Antibody Fv variants against KhpA

KhpA is a bacterial RNA-binding protein. The site used here took in one face of a helix, the neighbouring strands and loops, and part of the C-terminal tail.

Target sequence: MKEFVEYVARALVDNPDRVQVMETERSGALVLELSVDPSDFGKVIGKQGRVCSAIRALLSCAAGKLGRRVVLNILEPPDGRRAAGEDVAPHEEPAPQA

Starting Fv: VH: QVQLVQSGAEVKKPGASVKVSCKGSGYTYTEDYTHWVRQAPGQRLEWIGEIDMQFGGDRYNQKFKGRVTLTVDISASTAYMELSSLRSEDTAVYYCARDSGFKIYLLIWGQGTLVTVSS VL: DVVMTQSPLSLPVTPGEPASISCRSSQSLLDSSGEEALNWYLQKPGQSPQLLIYGASNRFSGVPDRFSGSGSGTDFTLKISRVEAEDVGVYYCMQYKDSTLTFGQGTKVEIK

All structures and binding outcomes were computed predictions, not measurements. Numbering is sequential along each chain; antibody residues are marked VH or VL, and unmarked residues are KhpA's. Each mutant was made from the best design so far, called the parent.

At the start, R69 was surrounded by VH Y33, VH H35, VH E50 and VH D99. CDR-H2 lay along the helix from S53 to G64, while VL met the stretch from E25 to G28.

The first mutant combined VH Y33N/F55L with VL D31T. VH Y33 had rested against R69, VH F55 had covered S53, R56, A57 and S60, and VL D31 had grazed R26 and S27. It was a far poorer predicted binder and could not be placed reliably. Losing both aromatic rings probably removed important packing, though no change was isolated.

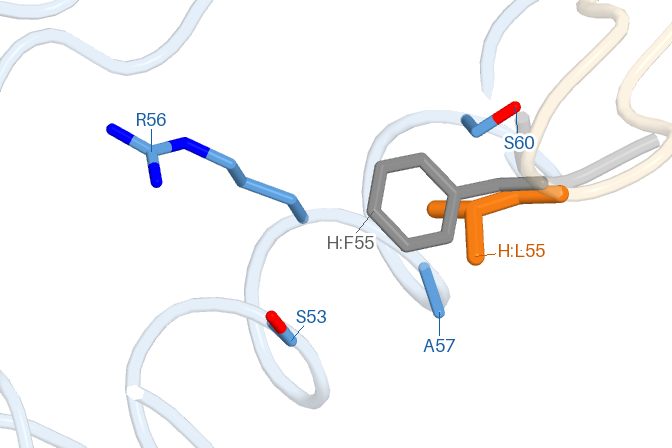
VH F55L overlaid on the parent's pose, with the old side chain gray, the new one orange, and target residues S53, R56, A57 and S60 blue. Dashes in these pictures mark polar contacts in a single prediction; the text follows the consensus of the predictions, so the two can differ.

VL E35D shortened a CDR-L1 acid that had no lasting contact with KhpA. Predicted binding was essentially unchanged, and the parent was kept. The aspartate found no steady partner either, which likely explained the indifference.

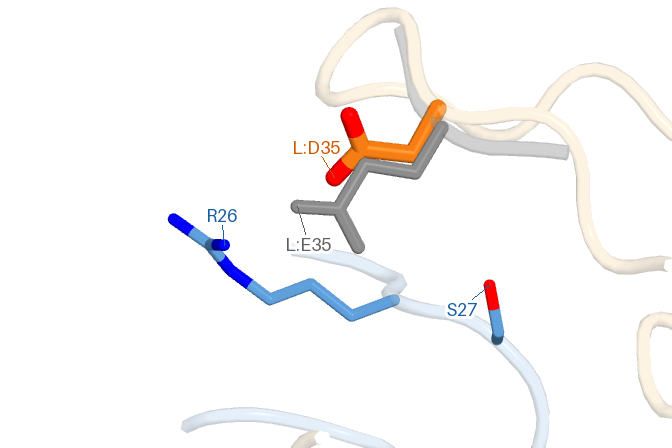
VL E35D near R26 and S27.

VH G57Y/F102Y altered two residues that hydrogen-bonded through their backbones, VH G57 in CDR-H2 to S60 and VH F102 in CDR-H3 to E93. The result was a much poorer predicted binder with no dependable pose. A tyrosine may not have fitted where glycine approached the helix, but either change could have been responsible.

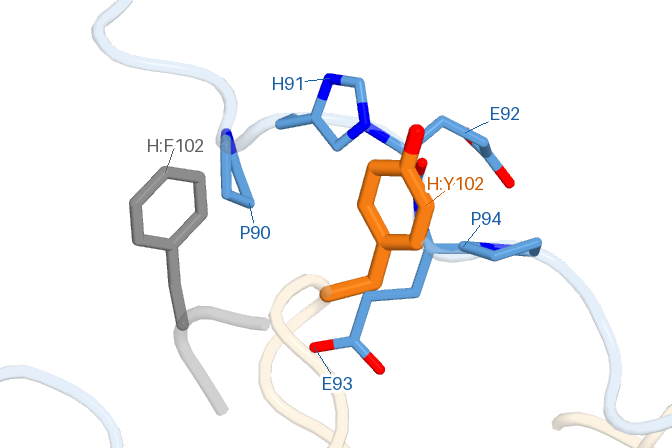
VH F102Y overlaid on the parent's pose, beside P90 to P94.

VH G101E/Y105D put acids into CDR-H3, where VH G101 had brushed E93 and VH Y105 had no regular partner. This mutant was a far poorer predicted binder, and its position on KhpA was uncertain. Repulsion from the acidic tail and loss of glycine's flexibility were both plausible causes.

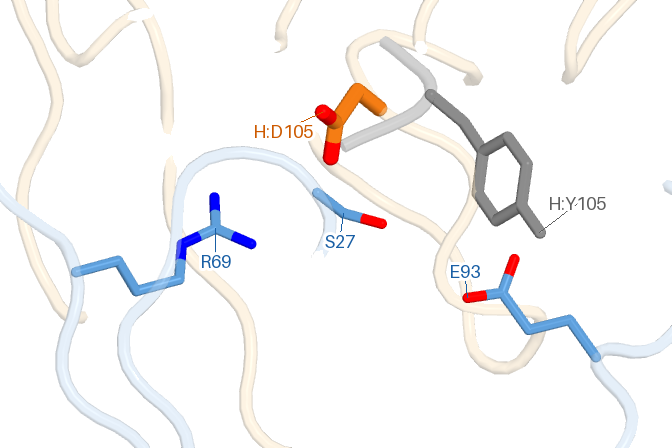
VH Y105D overlaid on the parent's pose, with S27, R69 and E93.

VH F55Y/D99N came with VL F60L. VH F55 had lain on the helix, VH D99 had formed a salt bridge with R69, and VL F60 in CDR-L2 had made no steady contact. The combination was a poorer predicted binder. VH Y55 lost S53, VH N99 hardly reached R69, and the VH H35 hydrogen bond to R69 disappeared. These losses apparently outweighed new CDR-H3 backbone bonds to R69 and the contact of VL L60 with P96.

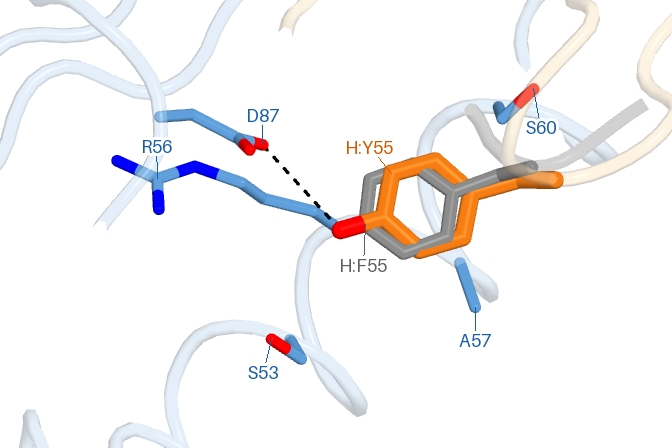
VH F55Y with S53, R56, A57 and S60.

VH G57N/F102D placed polar side chains at the positions whose backbones bonded to S60 and E93. It proved a much poorer predicted binder, without a trustworthy pose. Glycine may have been needed beside the helix, or the new acid may have been repelled by E92 and E93.

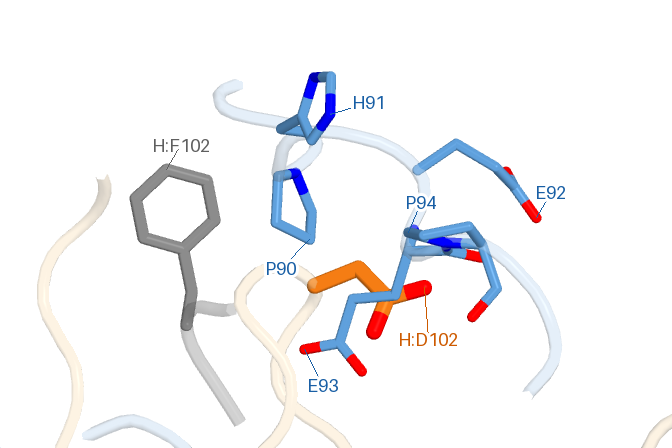
VH F102D overlaid on the parent's pose, beside P90 to P94.

VH H35D replaced a CDR-H1 histidine that hydrogen-bonded to R69. The mutant was neither a better nor a poorer predicted binder and was not kept. The aspartate made a salt bridge with R69, while VH D58 lost its backbone bond to G64. With VH E50 and VH D99 already paired to the arginine, more negative charge perhaps added little.

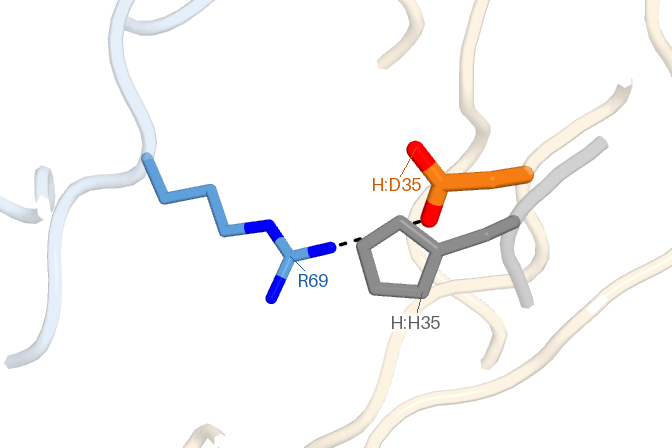
VH H35D beside R69.

VL A37L enlarged a CDR-L1 alanine that had no stable contact with the target. This gave a better predicted binder, which became the parent. The leucine reached S27, probably filling space that alanine had left empty. Nearby, VL S32 lost its bond to the E25 backbone, and VL D31 came up against E25, putting like charges together.

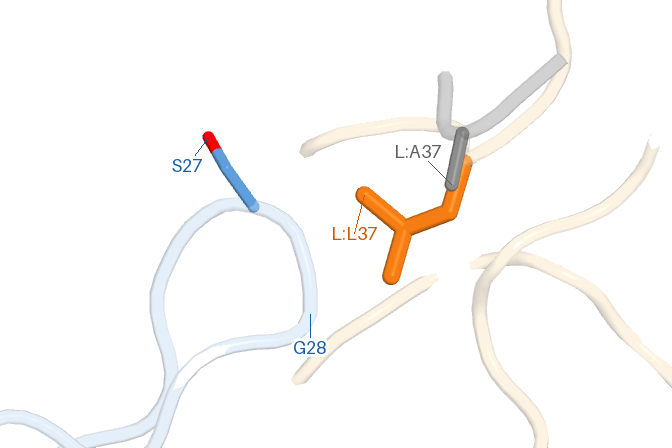
VL A37L with S27 and G28.

VH F55H swapped the ring covering S53, R56, A57 and S60 for a smaller, more polar one. Histidine made for a poorer predicted binder. Like tyrosine earlier, it lost S53 and kept the rest, suggesting that this helix surface suited a plain nonpolar ring.

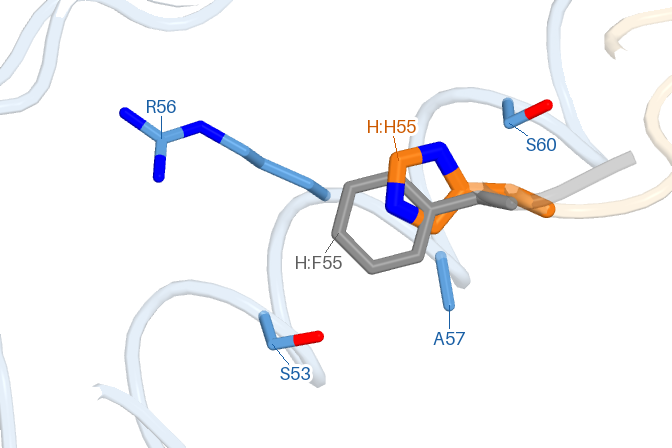
VH F55H against S53, R56, A57 and S60.

VH Y29S was joined with VL D31N/K97Q. Of the old residues, only VL D31 had a steady contact, pressing on the similarly charged E25. The mutant was a better predicted binder, and all three changes were carried forward. VL N31 still lay against E25, the backbones of VH G101 and VH F102 gained bonds to R69 and S27 respectively, and VH R59 moved from G67 to A63, away from the positive R69. Relief of charge repulsion was a likely contributor, although no change was tested alone.

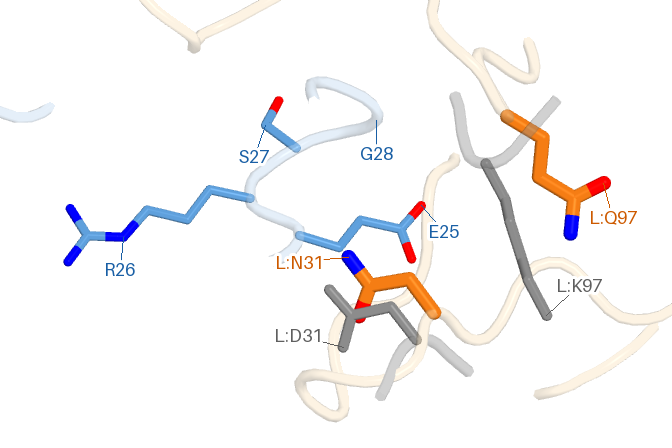
VL D31N/K97Q with E25, R26, S27 and G28.

VH Y105F removed the hydroxyl from a CDR-H3 tyrosine that by now rested on P96. A poorer predicted binder resulted. The pose shifted, the ring settled on G28 and R69, and VH R59 left A63, G64 and R68 for G67. The hydroxyl may have helped hold the ring in its more exposed position.

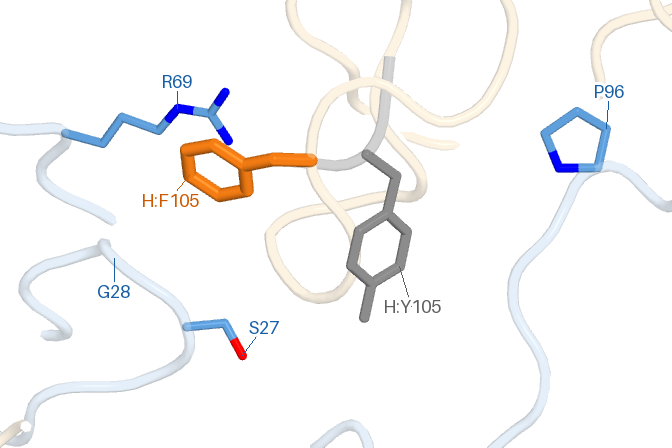
VH Y105F with S27, G28, R69 and P96.

VL E35T replaced a glutamate that, in this parent, leaned on R26 and hydrogen-bonded to the S27 backbone. The mutant was a poorer predicted binder. Threonine kept neither contact, presumably because it was too short.

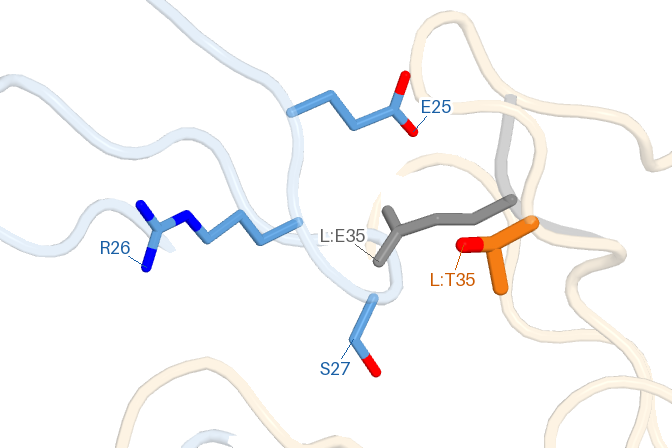
VL E35T near E25, R26 and S27.

VL N31Y introduced a large ring where asparagine had touched E25. It was a far poorer predicted binder and had no reliable placement. The space beside this target strand was probably too tight for tyrosine.

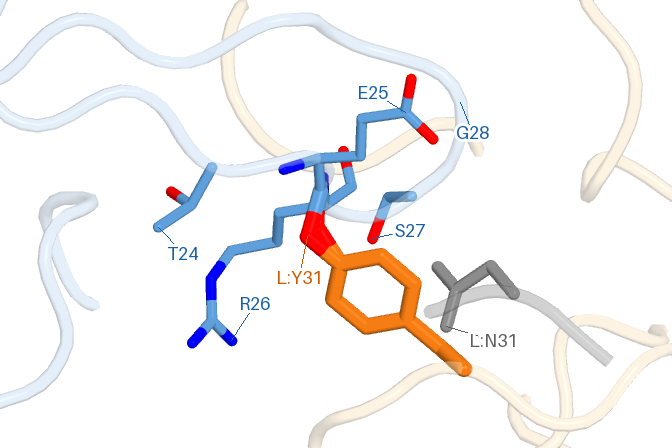
VL N31Y beside T24 to G28.

VH Y33R/D99Y with VL S99E altered the surroundings of R69. VH Y33 had flanked it, VH D99 had paired with its charge, and VL S99 in CDR-L3 had bonded to the G28 and R69 backbones while nestling against R68 and R69. This was a much poorer predicted binder, with no well-defined pose. Adding positive charge beside an arginine, removing its acid partner and crowding a serine's niche could each have contributed.

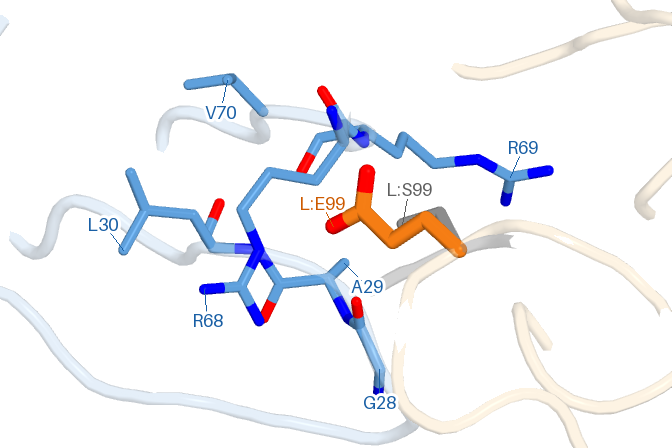
VL S99E overlaid on the parent's pose, with G28, A29, R68 and R69.

VH E31D and VL L37I were conservative changes to a CDR-H1 glutamate salt-bridged to R56 and the leucine against S27. Together they gave a better predicted binder, and both were kept. VL I37 stayed on S27, but VH D31 had no steady partner, and VL contacts with R26, P96 and Q97 were lost. The contacts did not explain the gain.

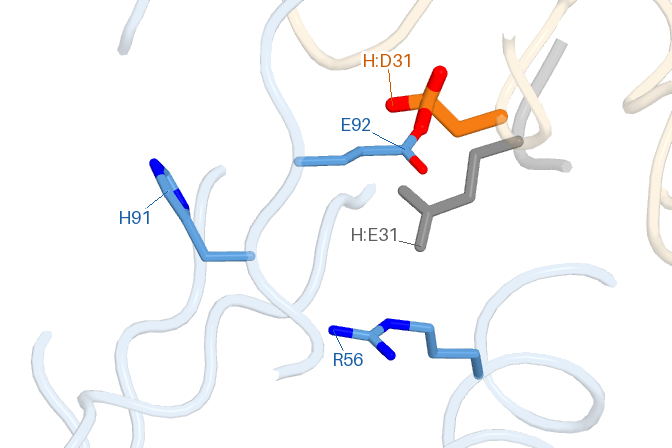
VH E31D with R56, H91 and E92.

VH Y33F was paired with VL N31K, changing the tyrosine against R69 and the asparagine against E25. The pair produced a far poorer predicted binder. The Fv sat differently, with VH F33 on R26 and R69, and VL K31 salt-bridged to the target's E33. The long, charged lysine may have favored the new pose, though the missing hydroxyl could also have mattered.

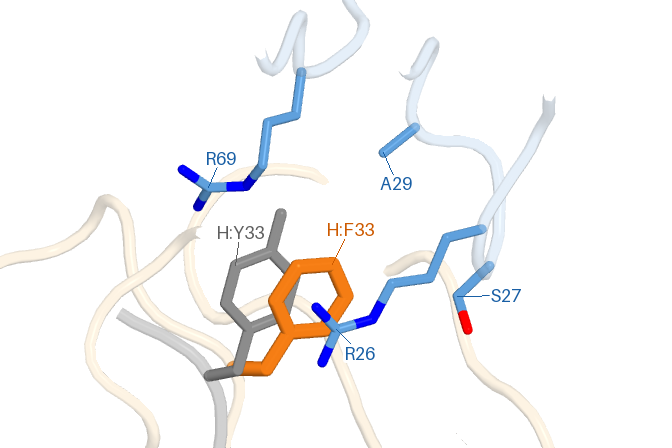
VH Y33F with R26, S27, A29 and R69, the parent overlaid on the mutant's pose.

The best design overall carried VH Y29S/E31D and VL D31N/A37I/K97Q. It was a far better predicted binder than the start, and its interface was modelled with confidence.

Final Fv: VH: QVQLVQSGAEVKKPGASVKVSCKGSGYTSTDDYTHWVRQAPGQRLEWIGEIDMQFGGDRYNQKFKGRVTLTVDISASTAYMELSSLRSEDTAVYYCARDSGFKIYLLIWGQGTLVTVSS VL: DVVMTQSPLSLPVTPGEPASISCRSSQSLLNSSGEEILNWYLQKPGQSPQLLIYGASNRFSGVPDRFSGSGSGTDFTLKISRVEAEDVGVYYCMQYQDSTLTFGQGTKVEIK

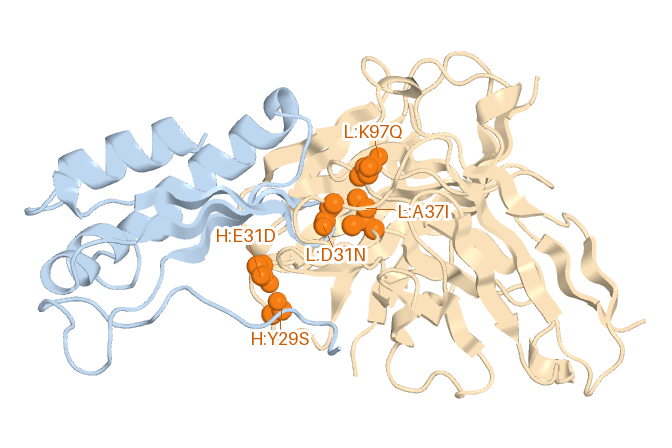
The whole final complex, with KhpA pale blue, the Fv pale orange and side chains that differ from the start as orange spheres.

The predictions favored a pocket for R69 built from the VH Y33 ring, a polar partner at VH 35 and the acids VH E50 and VH D99. On the helix they favored phenylalanine at VH 55, with VH D52 and VH G57 bonding to S60. Along E25 to G28 they preferred a small neutral amide at VL 31, glutamate's reach at VL 35 and a branched hydrophobic residue at VL 37, supported by serine at VL 99 and the CDR-H3 backbone. They argued against polar rings at VH 55, bulk at VL 31, threonine at VL 35 and phenylalanine at VH 105. Less certainly, because those changes came in groups, they also disfavored replacing VH G57, adding acids to CDR-H3 and taking partners away from R69.